Fitting an antibody to the charged surface of RaiA

How can a protein grip a surface crowded with lysine, arginine and glutamate? Water already suits these side chains, so a binder that covers them must offer polar partners for their tips and nonpolar cover for their stems. That is the problem posed by this largely helical site on the ribosome-associated translation inhibitor RaiA from Moritella.

Target sequence: MTFEITSKEIKVTAPMREKLAMKYAKLERFNIPMINPHVTITKDKNCIKKLEASIHLPQGQLLAVSEGEDLYAAITILGQKLERQLNKYSDKHAAHSSGKEQCRAGVISGEELPDEKVSDDELEVAEY

Starting antibody Fv: VH: QVQLVQSGAEVKKPGSSVKVSCKASGYTLTSHPLEWVRQAPGQGLEWMGIINLNTGRTDYNQRFKGRVTITADESTSTAYMELSSLRSEDTAVYYCARVSNPRPPVYDLWGQGTLVTVSS VL: DIVMTQTPLSLSVTPGQPASISCRSSQSLLYINGNSYLHWYLQKPGQSPQLLIYEASNRFSGVPDRFSGSGSGTDFTLKISRVEAEDVGVYYCMQDQDVPWTFGQGTKLEIK

This is the structural model for those sequences.
Amino acid sequence: MTFEITSKEIKVTAPMREKLAMKYAKLERFNIPMINPHVTITKDKNCIKKLEASIHLPQGQLLAVSEGEDLYAAITILGQKLERQLNKYSDKHAAHSSGKEQCRAGVISGEELPDEKVSDDELEVAEY
Amino acid sequence: QVQLVQSGAEVKKPGSSVKVSCKASGYTLTSHPLEWVRQAPGQGLEWMGIINLNTGRTDYNQRFKGRVTITADESTSTAYMELSSLRSEDTAVYYCARVSNPRPPVYDLWGQGTLVTVSS
Amino acid sequence: DIVMTQTPLSLSVTPGQPASISCRSSQSLLYINGNSYLHWYLQKPGQSPQLLIYEASNRFSGVPDRFSGSGSGTDFTLKISRVEAEDVGVYYCMQDQDVPWTFGQGTKLEIK
Repeated sequence: MTFEITSKEIKVTAPMREKLAMKYAKLERFNIPMINPHVTITKDKNCIKKLEASIHLPQGQLLAVSEGEDLYAAITILGQKLERQLNKYSDKHAAHSSGKEQCRAGVISGEELPDEKVSDDELEVAEY
Repeated sequence: QVQLVQSGAEVKKPGSSVKVSCKASGYTLTSHPLEWVRQAPGQGLEWMGIINLNTGRTDYNQRFKGRVTITADESTSTAYMELSSLRSEDTAVYYCARVSNPRPPVYDLWGQGTLVTVSS
Repeated sequence: DIVMTQTPLSLSVTPGQPASISCRSSQSLLYINGNSYLHWYLQKPGQSPQLLIYEASNRFSGVPDRFSGSGSGTDFTLKISRVEAEDVGVYYCMQDQDVPWTFGQGTKLEIK
């Protein structure tokens, strides 16, 4: 199982699928069920590629965005952002497995990241 | 006492299969991923694959071309690695290793290793 | 596959003297937080590997402070400030940036 990919403006090649699959495989080390992993690939007028990832978790959701002219570099960054968010989700839910606040941490109706809304922009500033 | 205990050494003929067990003690098997690493005589550690023990999902080193299967039995706290269509170059010590959780994901606990010898 | 190249492959050291082992990766292992996906393991004679250094420079719990790691991106170094008899074994660098995870060839440390 790997990401389901949606792209209308860029042909998704076998190397692209393989690179995304490698990033998905690394996330398996978190030992967390991942549901409906999806990546959307778009391109703007300036040939900047944008990748948006969505993954549902038992008590949350991962959303990550990466951009760049180099598609493969953007895939690498996307994987790293997802990994950072899973680290934070895992830390939070390790505390919850001590039996407290499980109901409070639930997903809020949403398209938004609840507590696992790791502001990737806040956390990913300038790590390049 | 937290440990991973593996099954004993085996001698196998080419073309057969081997199934190595790895029993977790002192912790809940499903609380961490488990990976398999082998070491042929001489040198070099070689990653074989991972199992996510919450979902049963696996990922394998393509070098083995579908010959490796990793499974687990939660009721006995035991994971398994099966290698089929054995060749002489599969002679190695096979290790199971626990991935630390939550972070960083590194091998914080290893089984004692299982020697598998493939000879005619 | 990311190729990990260690040098030297063998090292003979007088007790109390320093030792240094290099590891080079075929691709950058740099993570966005500034750390690198590079780890060091020691396999003592007759034993399973044990973790020494994770993410290039962090000592694992219980590892003596005479062990230190440095480097970033593609070039990494493990140093032992004063080698002791218990440090004999084979040292491996390992990357876990992309599957398959890969190890260096190993550096055998011996006491003169």

Binder residues carry H: for the heavy chain or L: for the light, target residues have no prefix, and numbering runs sequentially along each chain. Every structure and effect on binding here is a computational prediction, not a measurement.

Trial 1. How is binding affected by H:L53Q/H:P102I? Result: Hardly at all, as predicted, so the start remains the current lead. In CDR-H2, position 53 loses its backbone hydrogen bond to N31, and in CDR-H3, isoleucine gives up the proline's contact with S90. Neither contact appears essential.

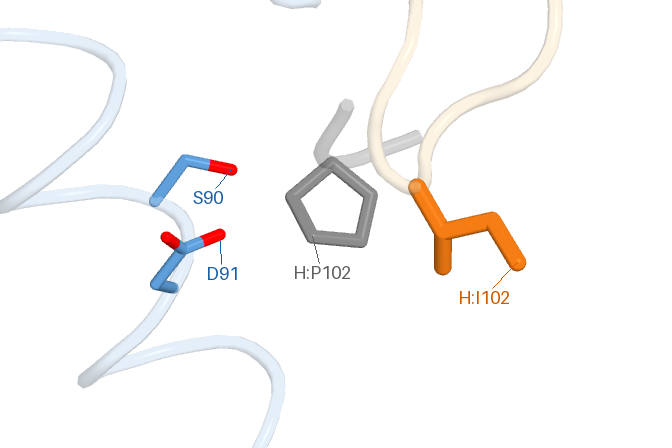
H:P102I near S90 and D91, with the old side chain gray, the new one orange and target residues blue. In every panel, a dashed line is a polar contact in that particular model; some don't hold up in repeat predictions, and the text doesn't count them.

Trial 2. Briefly, what does L:Y31E/L:D96N do to binding? Result: It greatly impairs predicted binding and is dropped. In the current lead, L:Y31 hydrogen-bonds to the backbone of Q80 and R84, while L:D96 forms salt bridges with K26 and R29. The variant cannot be placed reliably on the target, so its contacts offer no explanation, and neither change can be blamed alone.

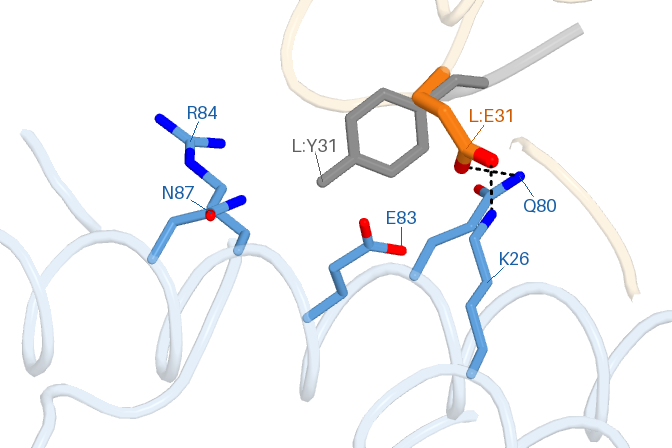
L:Y31E with target residues K26, Q80, E83, R84 and N87.

Trial 3. Would H:Y107F/L:Y31A outcompete the current lead? Result: Plausibly not; they are modelled as evenly matched, and the lead stays. Either ring at H:107 only grazes R29. Alanine at L:31 gives up the tyrosine's hydrogen bonds and most of its contact with Q80, suggesting that these are dispensable.

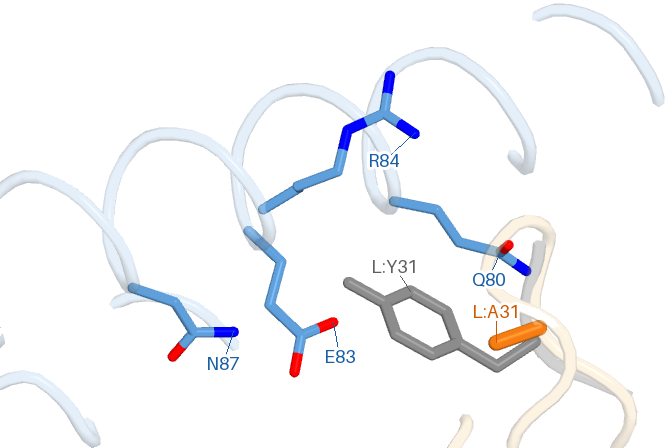
L:Y31A with target residues Q80, E83, R84 and N87.

Trial 4. How is binding affected by L:N33Y? Result: Very positively in the prediction, and this becomes the current lead. The CDR-L1 asparagine has no lasting target contact, whereas tyrosine lies against K81 and R84. Its broad ring probably suits their long stems while leaving their charges solvated. Next door, L:I32 gains contact with I77.

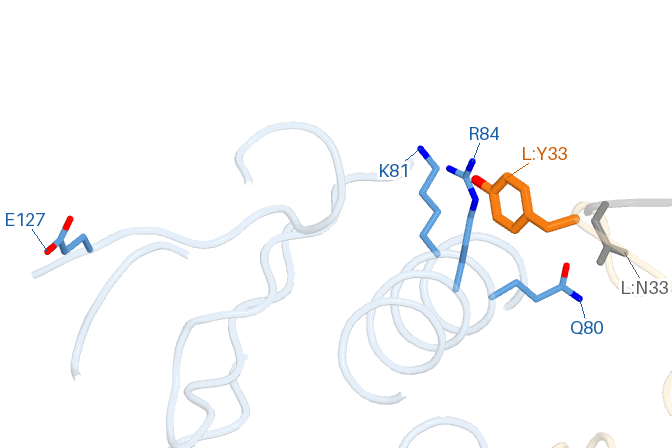
L:N33Y with target residues Q80, K81, R84 and E127.

Trial 5. In short, what does H:L53T/L:W101F mean for binding? Result: It improves computed binding, and both changes are carried forward. Threonine keeps the backbone hydrogen bond to N31 and adds one that leucine's side chain cannot make. In CDR-L3, phenylalanine covers K26 and R29 as tryptophan does. Elsewhere, H:N52 gains a hydrogen bond to the I32 backbone, while L:D96 loses its salt bridge with K26. A better polar fit around N31 may explain the gain, but neither change is tested alone.

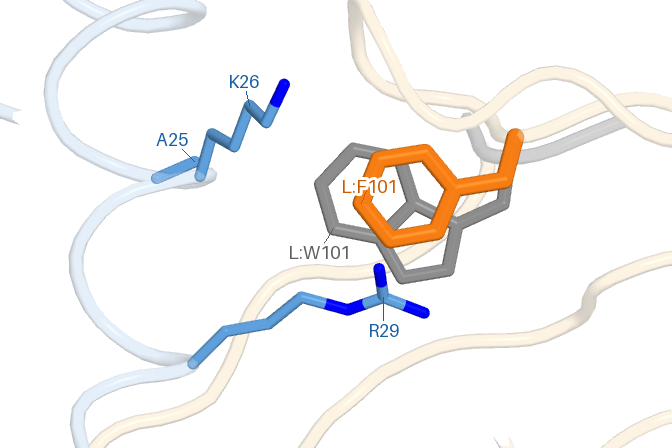
L:W101F with target residues A25, K26 and R29.

Trial 6. Would L:Y33K/L:D98I beat the current lead to the target? Result: No, it is predicted to lose, and is set aside. Lysine still touches R84 but brings a positive charge close to it. Isoleucine rests against M22 and K23 without the aspartate's salt bridge to K23. Either change could worsen the match to this basic surface.

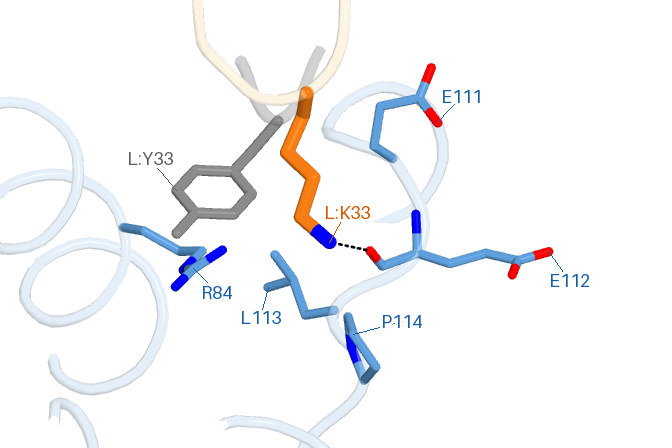
L:Y33K, with the old binder laid onto the new pose, beside target residues R84, E111, E112, L113 and P114.

Trial 7. How does binding respond to H:P33A/H:P105L? Result: Positively, as modelled, and both changes join the current lead. In CDR-H1, alanine preserves the proline's contacts with R29 and N31. In CDR-H3, leucine keeps the backbone hydrogen bond to R29 and also reaches F30. That nonpolar pairing is a plausible source of the gain, though the alanine may contribute too.

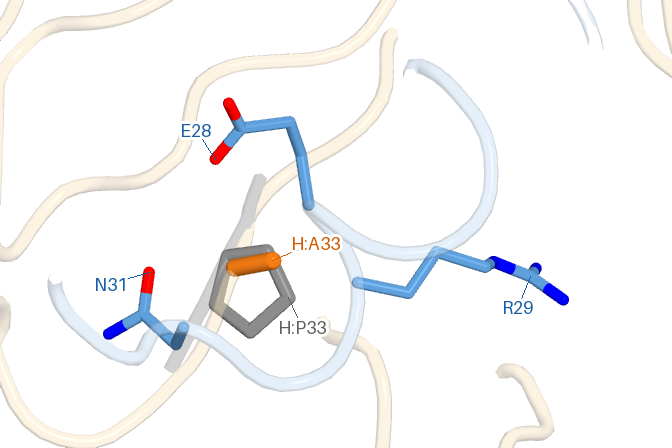
H:P33A with target residues E28, R29 and N31.

Trial 8. Briefly, what does L:F101M do to binding? Result: It has no clear predicted effect, so phenylalanine stays. Methionine maintains contact with R29 but not K26, and the backbone hydrogen bond from L:Q97 to K26 disappears. A flexible nonpolar chain seems an adequate substitute for the ring.

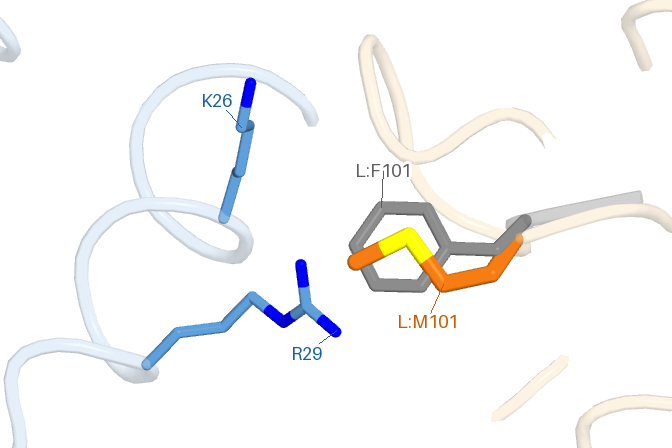
L:F101M with target residues K26 and R29.

Trial 9. Would H:A33Y/L:M94Y outcompete the current lead? Result: No, it is expected to lose by a wide margin, and is dropped. H:Y33 adds packing and a hydrogen bond at E28, but H:I50 and H:N52 lose their hold on that residue. Position L:94 only brushes R29 before and after. The larger rings may crowd their neighbours, though their effects cannot be separated.

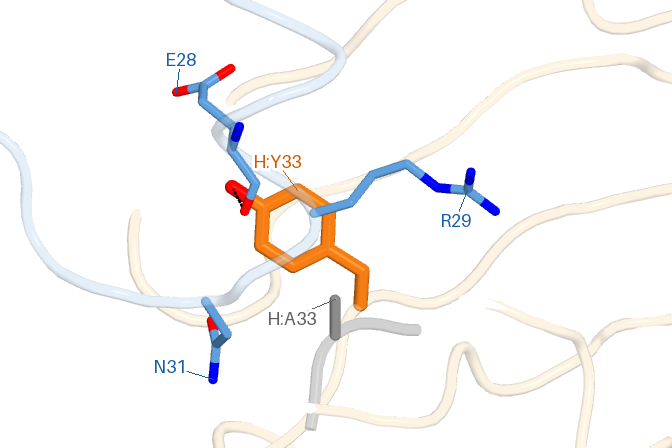
H:A33Y with target residues E28, R29 and N31.

Trial 10. How is binding affected by H:V99L/H:P102V? Result: It isn't, really, in the prediction, and the current lead stands. Leucine at H:99 meets R29 much as valine does. At H:102, packing against S90, D91 and A94 dwindles to a light touch on the last two, again suggesting that this edge matters little.

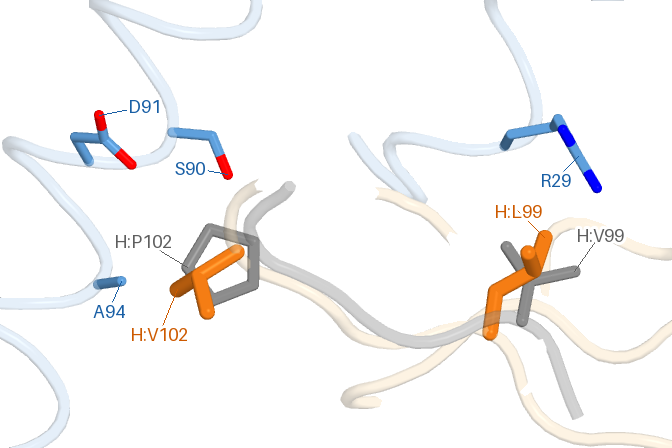
H:V99L/H:P102V with target residues R29, S90, D91 and A94.

Trial 11. In brief, what does H:S31E/H:N101S mean for binding? Result: Computed binding is about the same, and neither change is kept. Position H:31 stays at the fringe of N31, and H:101 loses a faint contact with F30. Both seem peripheral. A new salt bridge from H:R103 to D91 brings no net benefit.

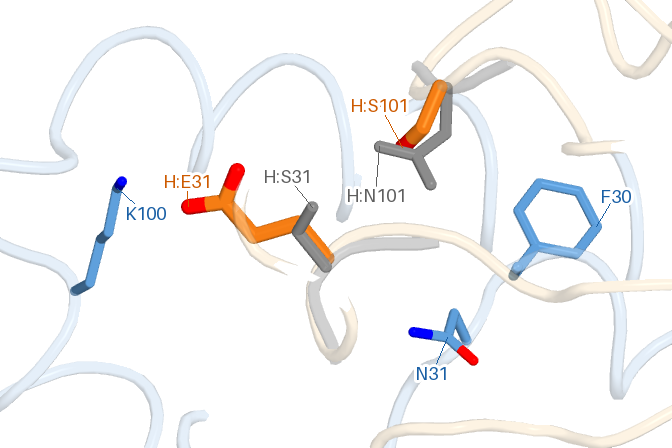
H:S31E/H:N101S with target residues F30, N31 and K100.

Trial 12. Would H:S31A/H:R57N win the target from the current lead? Result: Plausibly not; a near tie is predicted, and the lead holds. Alanine, like serine, only skims N31. The long arginine reaches M1, Y24, E28 and M34, while asparagine contacts just E28, adding a hydrogen bond there. That local bond may offset the lost reach.

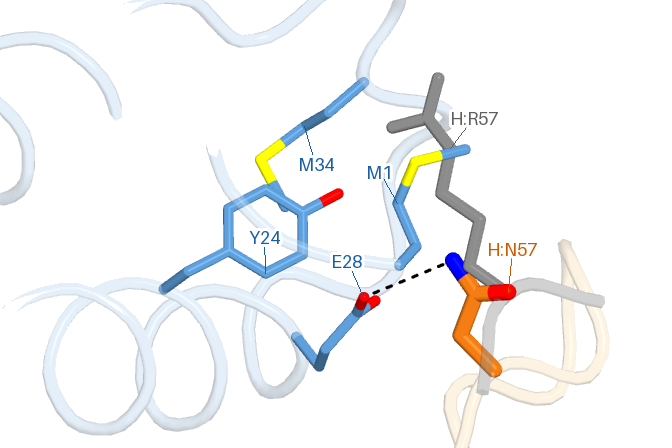
H:R57N with target residues M1, Y24, E28 and M34.

Trial 13. How does binding respond to H:H32N/L:L30S? Result: Scarcely at all, as computed, leaving the current lead in place. Position H:32 remains marginal to N31. Position L:30 bonds to Q80 through its backbone, which probably explains why serine serves as well as leucine.

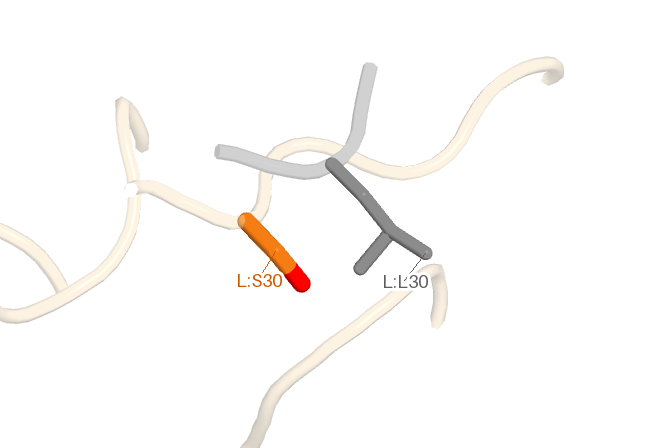
L:L30S, with no target residue close enough to be drawn.

Trial 14. Briefly, what does H:I50V/H:T58S do to binding? Result: No real effect is predicted, and the pair is not adopted. The shorter valine still meets E28 and R29, and neither residue at H:58 engages the target steadily. H:R57 sheds several contacts, another hint that they are optional.

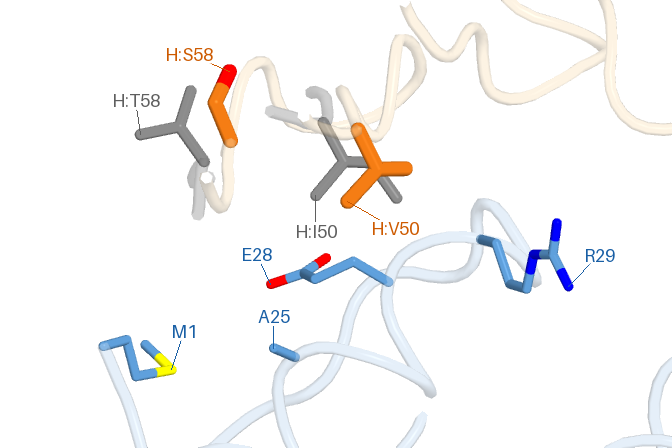
H:I50V/H:T58S with target residues M1, A25, E28 and R29.

Trial 15. Would H:N52R/L:F101D outcompete the current lead? Result: No, it is modelled as far weaker, and is dropped. Arginine forms a salt bridge with E28, and aspartate forms one with R29. Yet the binder shifts, losing the asparagine's bond to the I32 backbone, the ring's cover over K26 and R29, and packing by H:A33 and H:I50. The new charge pairs apparently cannot repay the lost fit.

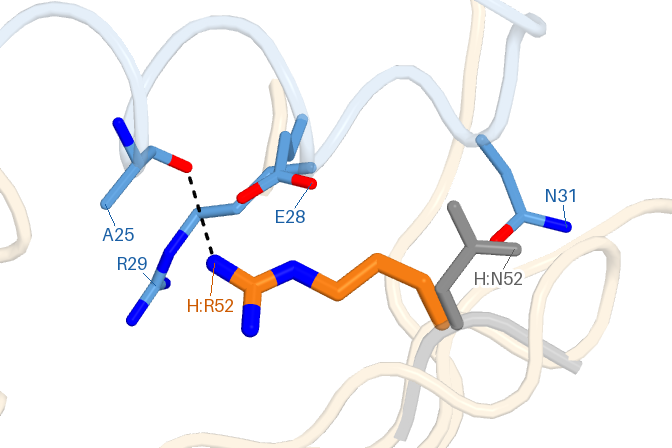
H:N52R, with the old binder laid onto the new pose, beside target residues A25, E28, R29 and N31.

Trial 16. How is binding affected by L:D96Y? Result: Very little in the prediction, so aspartate stays. Tyrosine retains the backbone hydrogen bond to K26 but gives up the salt bridge and packing with R29. New contact between H:L105 and R29 may compensate.

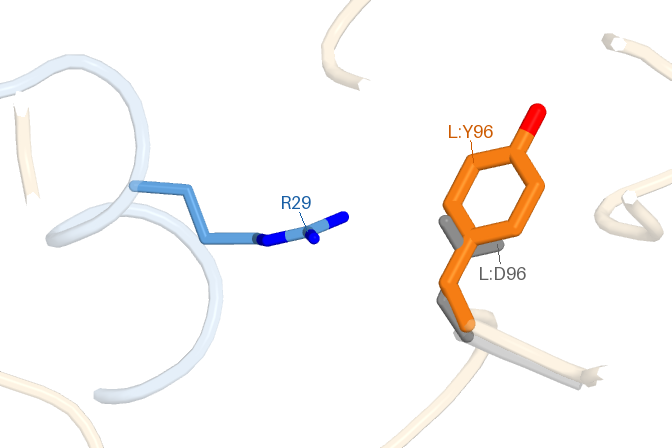
L:D96Y with target residue R29.

The best design overall is the lead from trial 7, carrying H:P33A/H:L53T/H:P105L/L:N33Y/L:W101F. It has a confidently modelled interface and is predicted to bind far better than the start.

Final sequence: VH: QVQLVQSGAEVKKPGSSVKVSCKASGYTLTSHALEWVRQAPGQGLEWMGIINTNTGRTDYNQRFKGRVTITADESTSTAYMELSSLRSEDTAVYYCARVSNPRPLVYDLWGQGTLVTVSS VL: DIVMTQTPLSLSVTPGQPASISCRSSQSLLYIYGNSYLHWYLQKPGQSPQLLIYEASNRFSGVPDRFSGSGSGTDFTLKISRVEAEDVGVYYCMQDQDVPFTFGQGTKLEIK

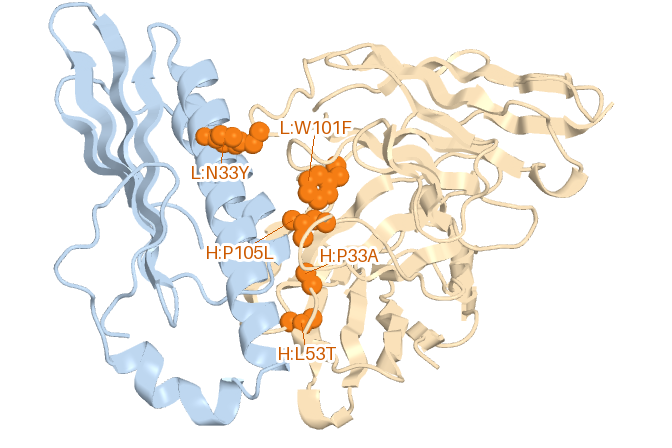
The whole final complex, with the target pale blue, the binder pale orange and side chains that differ from the start as orange spheres.

What, then, does RaiA want from a binder? The predictions most clearly favor tyrosine at L:33, lying against K81 and R84. Around K26, R29 and F30, they favor nonpolar cover: phenylalanine or methionine at L:101, and leucine at H:105 together with a small residue at H:33. H:E35 supplies a countercharge to R29, though its importance is untested. From E28 to I32, the favored design uses compact hydrogen-bonding residues, H:N52 and H:T53, with support only from paired changes. Positions H:31, H:57, H:102 and L:30 look tolerant.

The predictions disfavor lysine beside R84 combined with loss of the acid at L:98, bulky rings at both H:33 and L:94, and the pairs L:Y31E/L:D96N and H:N52R/L:F101D. Even on this charged surface, they favor close packing and well-placed hydrogen bonds over extra salt bridges that come at the cost of fit.